Interviewer: The target is flowering-promoting factor 1-like protein 3 from Triticeae: MSGSGSGSGVWVFKNGVMQLQPEQPAAGRKALLYVPTGERMTTLELLERRLGAHGWERYYENRDIVQLHRRDGGIDLISLPRDFTKFRSTHMYDVVLKNRDSFKVVDVPT

The starting nanobody, numbered sequentially along its chain, is: QLQLVESGGGLVQAGGSMRLSCAASGFTSNGVYGWHRQAPGKQRELVAKILSFNPYYDDSVKGRFTISRDNTKNTVYLQMNSLKVEDTAVYYCAAASAEGTISEKYWGQGTQVTVSS

The predicted pose of the binder on its target:
């Protein structure tokens, strides 16, 4: 929680207008939940295990990333950072898009 | 610029062979490439895909179709042997880029394959 906590909030574009809103911890404080268990995906190992239950398996990896595909699915891919501190909301929404009923993105209180 | 251009479709007799080509610019060796087909009145279905040089096939084409990739030409092929009338469809080349934070999907325009009895 360093570097971005302004007490006065930030300007955002909402409904076609600029509005002053409080600091949005939700933008920097999102989490990915696994719906069947309610678990937060806090590590690569846990996320990959839950994706594995839905048919995702590794096909490529290096020091920075792991890439997954589904054997019986189309050409969808999921790319995950090996350093899970780099797991961002963009990754989370991509996981939800490709696993519609199994994951959701939630806001985490600061 | 990421583009897919298919070629090689046409009319062929049952039992015959045909090779489809897909020129795929802007993709990396760790991307996935695939062929899908859509018959009249049916949903588009995966026929074959290749990722990290490992091929995967739908059961209906296994042993008859071969997907391959030539990275020096940025081209993906689908060799179709022992063709059957039920293989008649529009065949689409598809790719997912492995670059960036998320993988995006790209589709070709499709090429008609018609197998006559």
């Amino acid at each position: 929680m360093s570097g971005s906590g302004s007490g006065s909030g930030v300007w955002v574009f909402k409904n076609g207008v600029m509005q002053l809103q409080p600091e949005q911890p939700a933008a920097g404080r999102k989490a990915l939940l696994y719906v069947p268990t309610g678990e937060r995906m806090t590590t690569l190992e846990l996320l990959e295990r839950r994706l594995g239950a839905h048919g995702w398996e590794r096909y490529y990896e290096n020091r920075d990333i792991v890439q997954l595909h589904r054997r019986d699915g189309g050409i969808d891919l999921i790319s995950l950072p090996r350093d899970f501190t780099k797991f961002r909301s963009t990754h989370m929404y991509d996981v939800v898009l490709k696993n519609r009923d199994s994951f959701k993105v939630v806001d985490v209180p600061t | 610029q990421l583009q897919l251009v298919e070629s090689g479709g046409g009319l062929v007799q049952a039992g015959g062979s045909m090779r489809l080509s897909c020129a795929a610019s802007g993709f990396t060796s760790n991307g996935v490439y695939g062929w899908h087909r859509q018959a009249p009145g049916k949903q588009r279905e995966l026929v074959a895909k290749i990722l990290s040089f490992n091929p995967y096939y739908d059961d209906s084409v296994k042993g008859r179709f071969t997907i391959s990739r030539d990275n020096t030409k940025n081209t993906v092929y689908l060799q179709m042997n022992s063709l059957k009338v039920e293989d008649t469809a529009v065949y689409y080349c598809a790719a997912a880029s492995a670059e960036g934070t998320i993988s995006e999907k790209y589709w070709g325009q499709g090429t008609q394959v018609t197998v006559s009895s």

All structures and binding outcomes here are computed predictions, not measurements.

The first design swaps L51H in CDR2 and S103L in CDR3. Leu51 rests on target Tyr59 and His69, while Ser103 touches target Leu77 and hydrogen-bonds through its backbone to target Lys98. Verdict?

Designer: Strongly detrimental, as predicted. The model finds no reliable placement for the binder, and neither swap can be blamed alone.

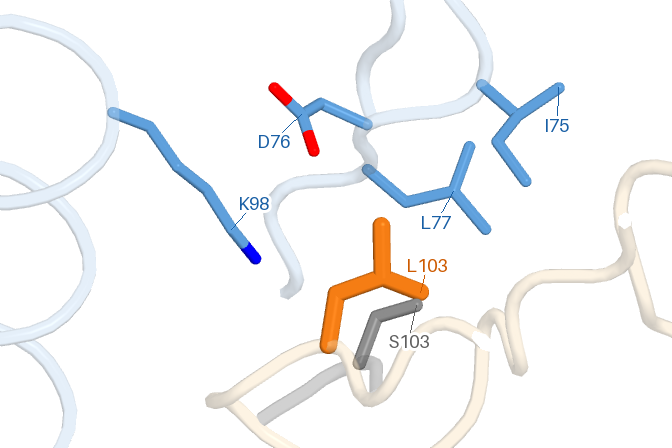
S103L overlaid on the parent's pose, with the old side chain gray, the new one orange, and target residues including Leu77 and Lys98 blue. Each close-up shows one of several predicted models, with close polar atoms joined by dashes; the text goes by what most predictions agree on, which may be fewer bonds.

Interviewer: A94G and S103T change that same serine and CDR3's Ala94, which grazes target Ile75. How does this design bind compared with the parent sequence?

Designer: Far more weakly, by prediction, and again without a trustworthy pose. Even these modest swaps are disruptive together, though either could be responsible.

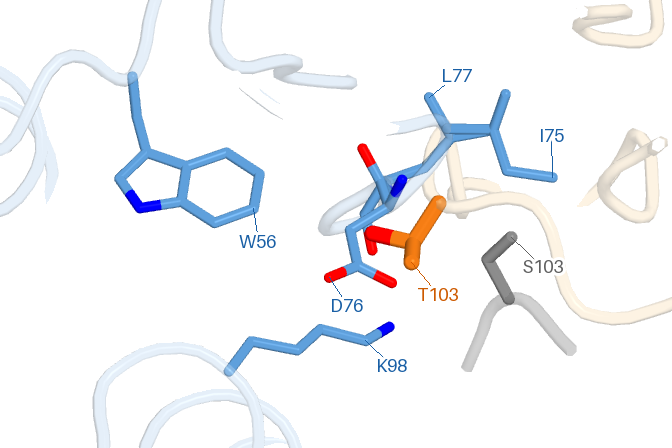
S103T overlaid on the parent's pose, near target Leu77 and Lys98.

Interviewer: CDR3's Thr101 lies against target Thr90 and His91. Is the effect of T101L positive, negative or null?

Designer: Null in the model. Leucine keeps target His91 and trades Thr90 for Val10, apparently an even exchange.

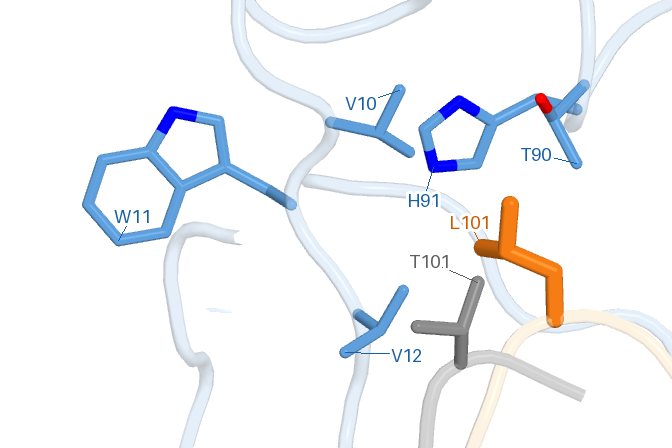
T101L near target Val10, Thr90 and His91, with the parent overlaid on the new pose.

Interviewer: Tell me if A94L, enlarging the alanine that grazes target Ile75, compromises binding.

Designer: No, predicted binding is intact. Leucine sits more fully against Ile75, but the added contact brings no clear benefit, so alanine stays.

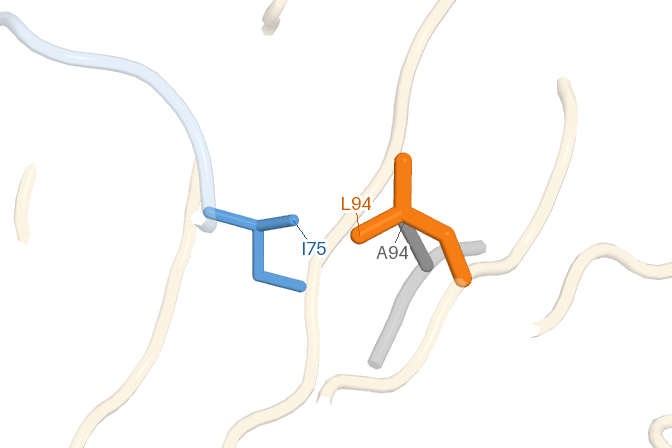
A94L beside target Ile75.

Interviewer: CDR3's Ala95 also skims target Ile75. Is A95L, paired with S103M at the serine touching target Leu77 and Lys98, expected to increase affinity?

Designer: No, a decrease is expected, and the pose is uncertain. Each design enlarging Ser103 has lost ground, which suggests limited room there, although each carries a second swap.

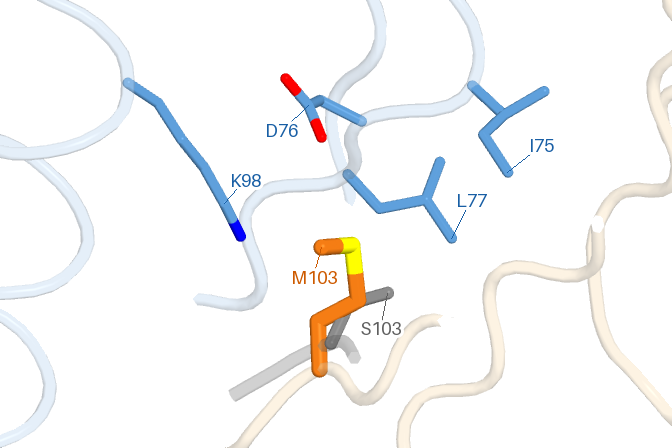
S103M near target Leu77 and Lys98.

Interviewer: Gly31 in CDR1 has no lasting contact with the target. Is the G31A design a poorer binder than the parent sequence?

Designer: No, it is predicted to be a far better one, and it becomes the parent sequence. Ala31 only brushes target Tyr59, but its neighbors Asn30 and Val32 now settle against that ring. Binder Lys49 gains contact with target Ile75, while it and binder Tyr56 let go of target His69. Alanine is less flexible than glycine, so it may hold CDR1 in a shape that suits Tyr59.

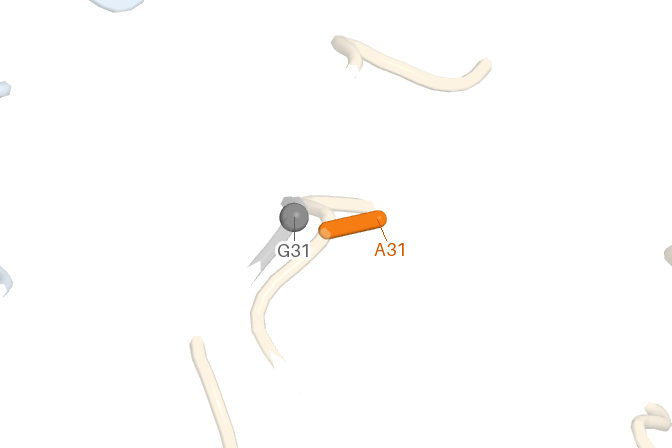
G31A, with no target residue close enough to be drawn.

Interviewer: L51G removes the side chain resting on target Tyr59 and His69. Verdict?

Designer: Neutral, as modelled, so it is not kept. Glycine hardly reaches Tyr59, and binder Asn30 stops leaning on that ring, but binder Ser52 and Phe53 move against it, probably compensating.

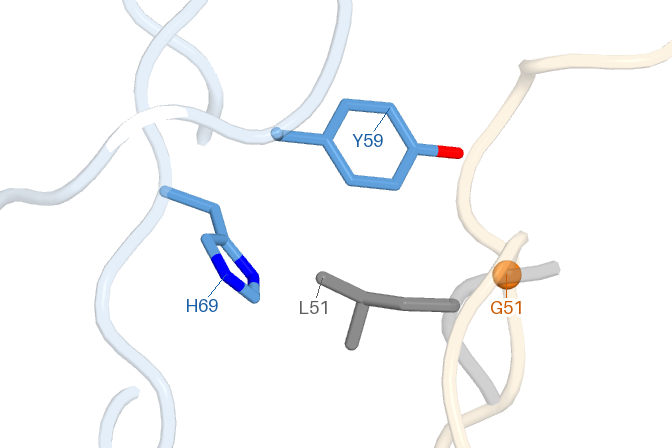
L51G beside target Tyr59 and His69.

Interviewer: CDR3's Ser97 lightly touches target Leu77. How does S97F compare with the parent sequence?

Designer: It is predicted to bind far more weakly. The ring makes no more of Leu77 than serine does. Binder Lys49 loses its hydrogen bond to the backbone of target Gly73, and binder Asn30 its packing against target Tyr59. The bulk may distort the loops, though the contacts don't fully explain so large a drop.

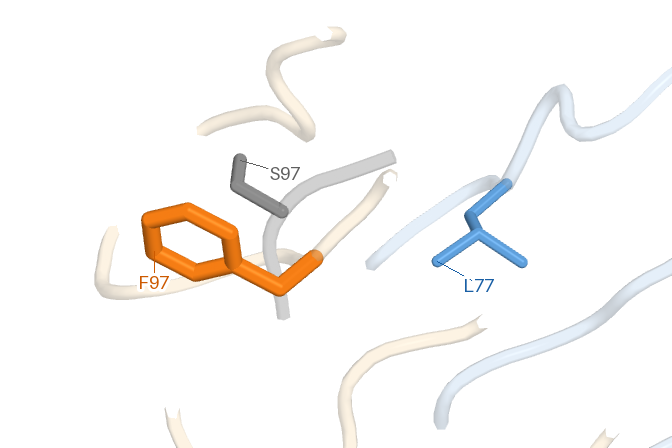
S97F beside target Leu77.

Interviewer: Take G34N with T101Y. CDR1's Gly34 skims target Ile75, and Thr101 meets target Thr90 and His91. Positive, negative or null?

Designer: Strongly negative in the prediction. Asn34 hydrogen-bonds to the backbone of target Gly74 and presses on Ile75, while Tyr101 reaches target Ile65, Pro81 and His91. But the pose shifts, and binder Lys49 loses target Gly73 and Ile75. One or both larger side chains may push the binder out of a better fit.

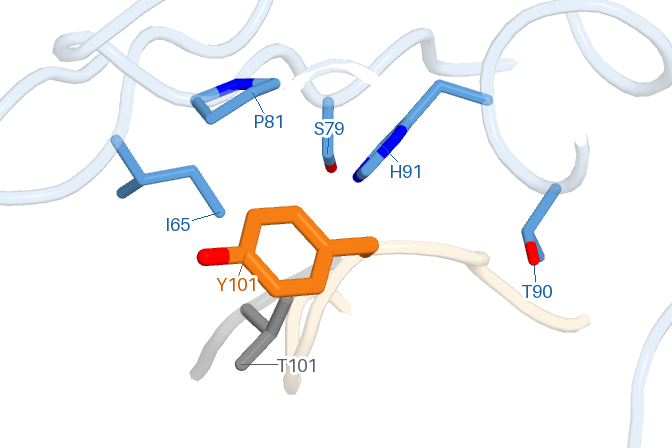
T101Y among target Ile65, Pro81 and His91.

Interviewer: CDR2's Tyr56 grazes target Arg71, and CDR3's Gly100 has no stable partner. Tell me if Y56H with G100T compromises binding.

Designer: It doesn't; it strengthens predicted binding, and both swaps enter the parent sequence. His56 makes no consistent contact, but the Thr100 backbone hydrogen-bonds to target Ser79. Binder Glu99 now lies against target Tyr60 and takes over binder Ala98's backbone bond to target Gln67. CDR3 seems to sit better along the target's strands, though this design alone cannot separate the swaps.

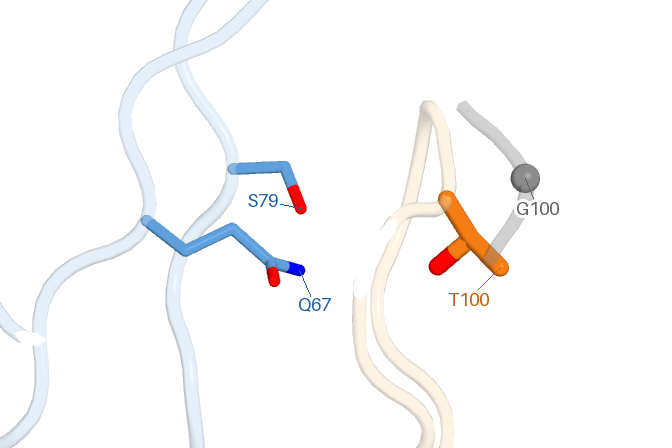
G100T near target Gln67 and Ser79.

Interviewer: In this parent sequence, Leu51 still rests on target Tyr59 and His69. Is L51G expected to increase affinity here?

Designer: Yes, an increase is expected, and the swap is carried forward. Binder Ser52 and Phe53 again close on Tyr59, and this time Phe53 also gains His69. The aromatic ring may now cover both of leucine's former partners, which could explain why a previously neutral swap helps.

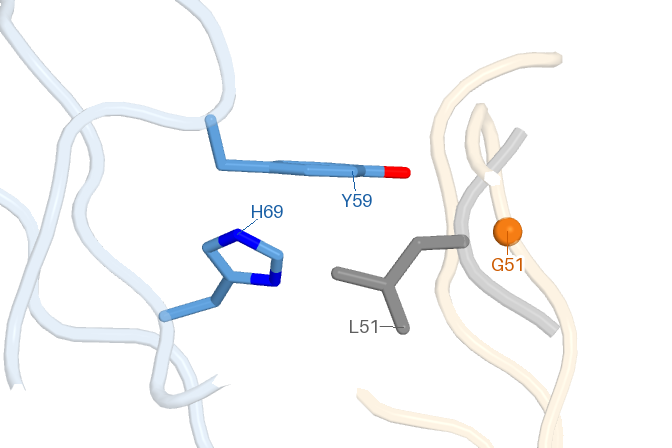
L51G beside target Tyr59 and His69.

Interviewer: CDR2's Ser52 touches target Tyr59 and bonds to it through the backbone. Is the S52R design a poorer binder?

Designer: No, an equivalent one by prediction, so serine stays. Arginine keeps both contacts and adds a hydrogen bond to Tyr59's backbone, while binder Ala96 loses target Leu77. What matters here may be the contacts both residues can make.

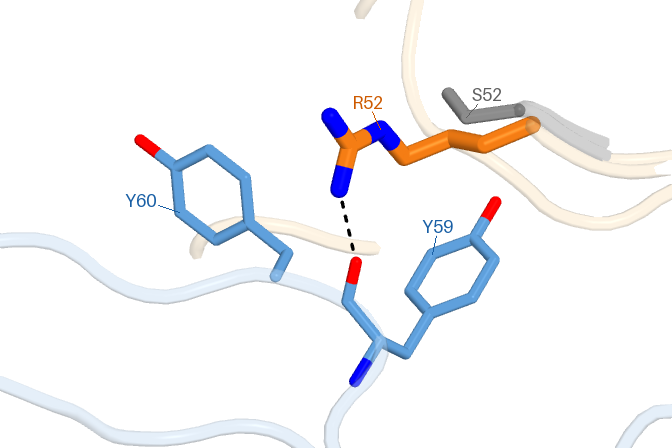
S52R near target Tyr59 and Tyr60.

Interviewer: Now H56Y with K105E. His56 brushes target Arg71 and Asp72, while CDR3's Lys105 lies on target Ile75 and forms a salt bridge with Asp76. Verdict?

Designer: Neutral in the model, and neither is kept. Tyr56 stays peripheral. Glu105 retains Ile75 but puts a negative charge beside Asp76. The salt bridge looks dispensable, unless the tyrosine offsets its loss.

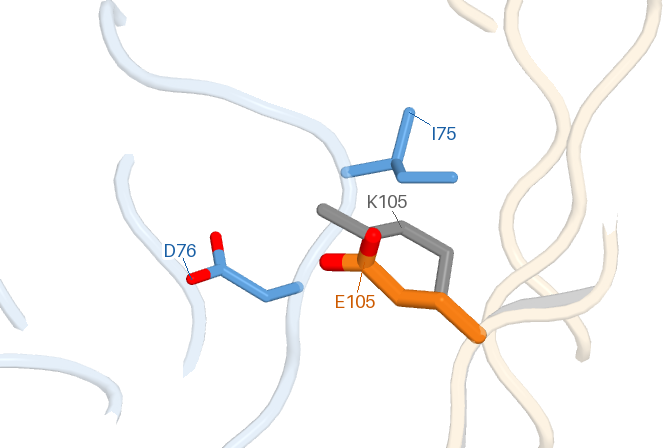
K105E beside target Ile75 and Asp76.

Interviewer: CDR3's Ile102 contacts His91 and Asp94 on a target helix. How does I102L bind compared with the parent sequence?

Designer: About as well, as computed. Leucine keeps Asp94 and loses His91, suggesting that this helix doesn't demand an exact shape.

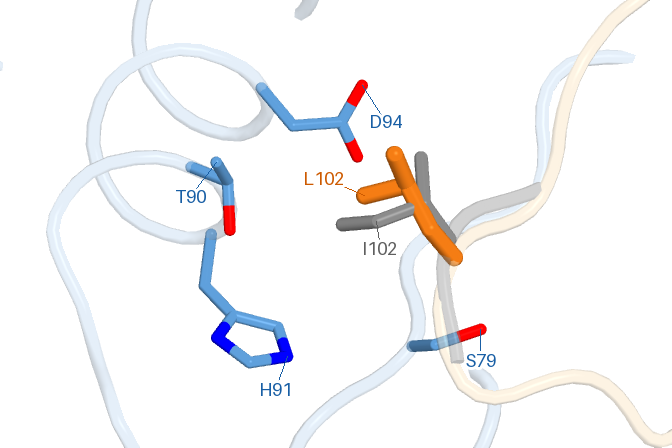
I102L near target His91 and Asp94.

Interviewer: Binder Thr101 now only skims target Ser79 and His91. Is T101A positive, negative or null?

Designer: Null, by prediction. Alanine makes the same faint contacts, so threonine's hydroxyl and branching probably add little.

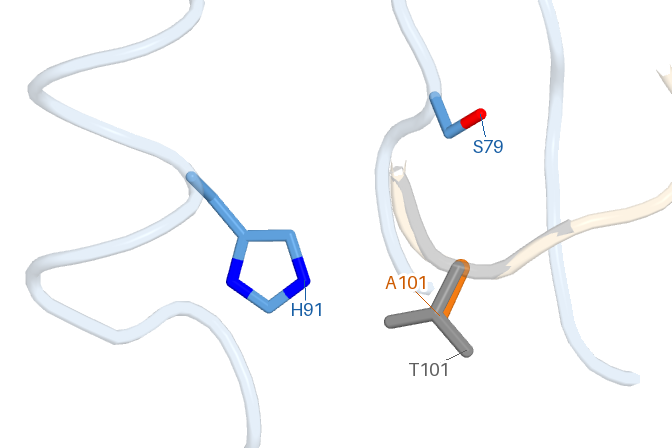
T101A near target Ser79 and His91.

Interviewer: Does T101S, at that same lightly engaged threonine, compromise binding?

Designer: No, modelled binding is intact. Serine also just reaches target Ser79 and His91, consistent with a tolerant position. The parent sequence stands.

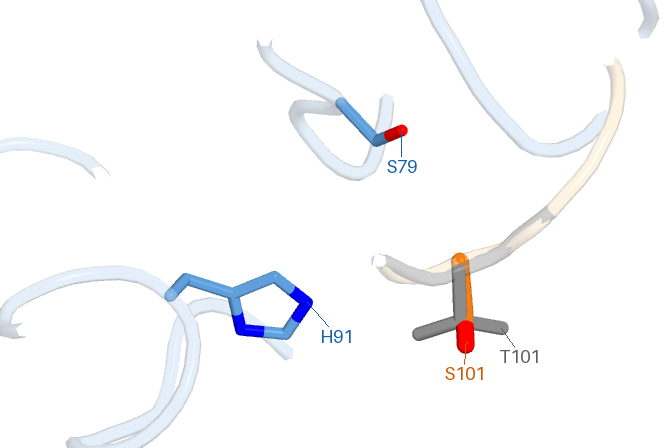
T101S near target Ser79 and His91.

Interviewer: CDR2's Lys49 hydrogen-bonds to the backbone of target Arg70, Arg71, Gly73 and Gly74, and leans on Ile75. Is K49L expected to increase affinity?

Designer: No, a large decrease is expected. The binder adopts a different pose, with Leu49 against target Tyr59 and Tyr60. Lysine's charged amine suits a loop lined with backbone carbonyls, and leucine's side chain cannot donate hydrogen bonds, so an anchor is probably lost.

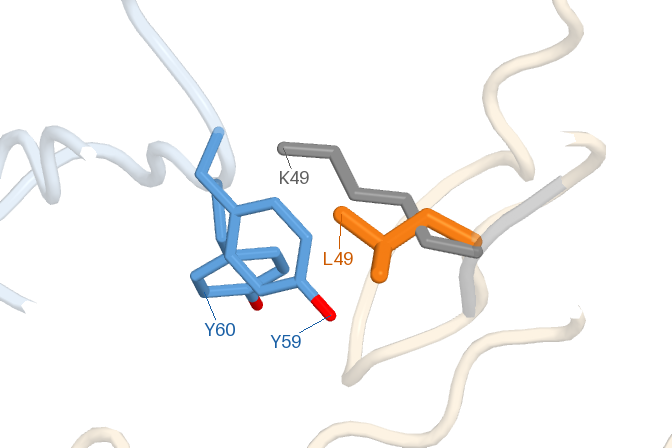
K49L near target Tyr59 and Tyr60, with the parent overlaid on the new pose.

Interviewer: T100G reverts the residue whose backbone bonds to target Ser79. Is that design a poorer binder?

Designer: Yes, it is predicted to be poorer. The Ser79 bond disappears, and binder Glu99 loses target Tyr60 and Gln67 as CDR3 resumes its earlier contacts. This isolates a benefit of threonine, which probably steadies the backbone.

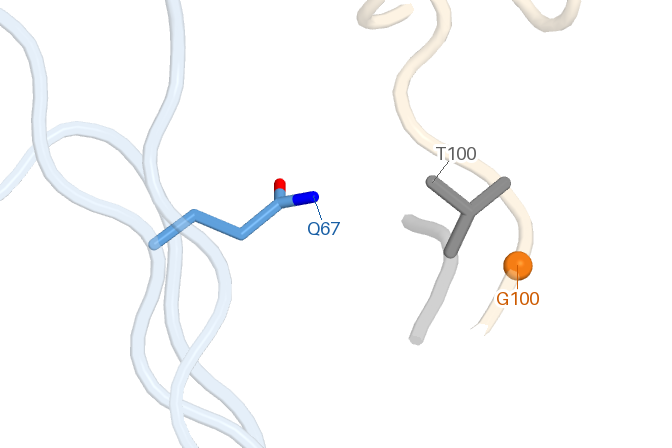
T100G near target Gln67.

Interviewer: S103G trims the serine that touches target Leu77 and bonds to target Lys98. Verdict?

Designer: Detrimental, as modelled. Glycine gives up both contacts and bonds through its backbone to target Ser79, while binder Ile102 picks up Lys98. Serine may be large enough to position the loop yet small enough to fit.

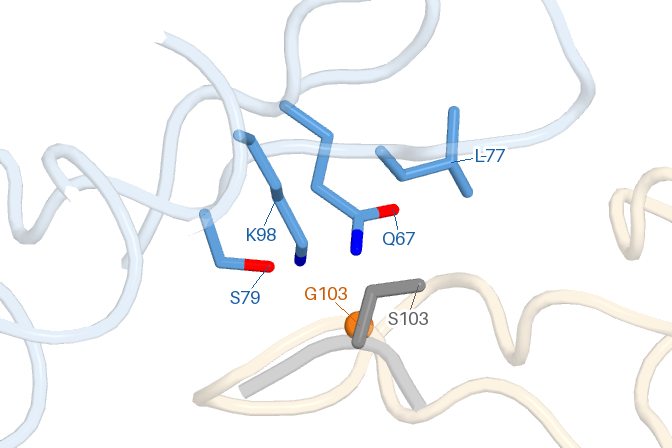
S103G among target Leu77, Ser79 and Lys98.

Interviewer: Which design ranks best overall?

Designer: The one carrying G31A, L51G, Y56H and G100T. It has a confidently modelled interface and is predicted to bind far better than the start: QLQLVESGGGLVQAGGSMRLSCAASGFTSNAVYGWHRQAPGKQRELVAKIGSFNPHYDDSVKGRFTISRDNTKNTVYLQMNSLKVEDTAVYYCAAASAETTISEKYWGQGTQVTVSS

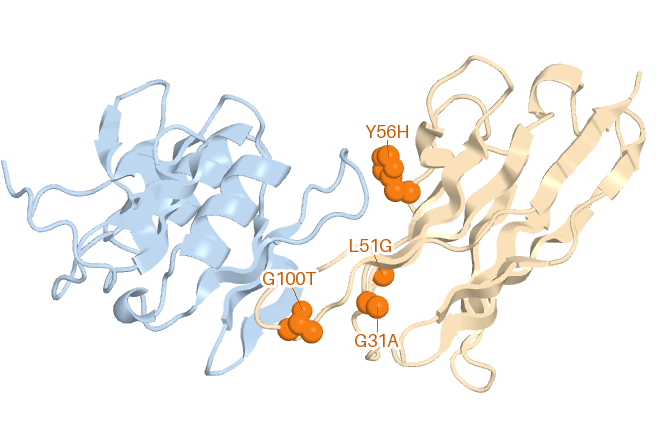
The final complex, with the target pale blue, the binder pale orange, and side chains that differ from the start as orange spheres.

Interviewer: What does this target want from a binder?

Designer: The predictions favor lysine at binder position 49, bonding to the target loop from Arg70 to Gly74. Target Ile75 and Leu77 are covered by compact nonpolar residues, binder Val32 and Ala96. Target Tyr59 is held by backbone bonds from binder Asn30 and Ser52 and by the ring of binder Phe53, which glycine at 51 can make room for.

In the binder's loops, they favor alanine at 31 and threonine at 100 over glycine, probably for shape, and a small serine at 103. Positions 52, 94, 101 and 102 tolerate some substitutions without gain. They argue against a hydrophobic replacement for Lys49, a bulky ring at 97 and glycine at 103. Less certainly, since those swaps come in pairs, they also disfavor enlarging 103 or adding bulk at 34 and 101 together.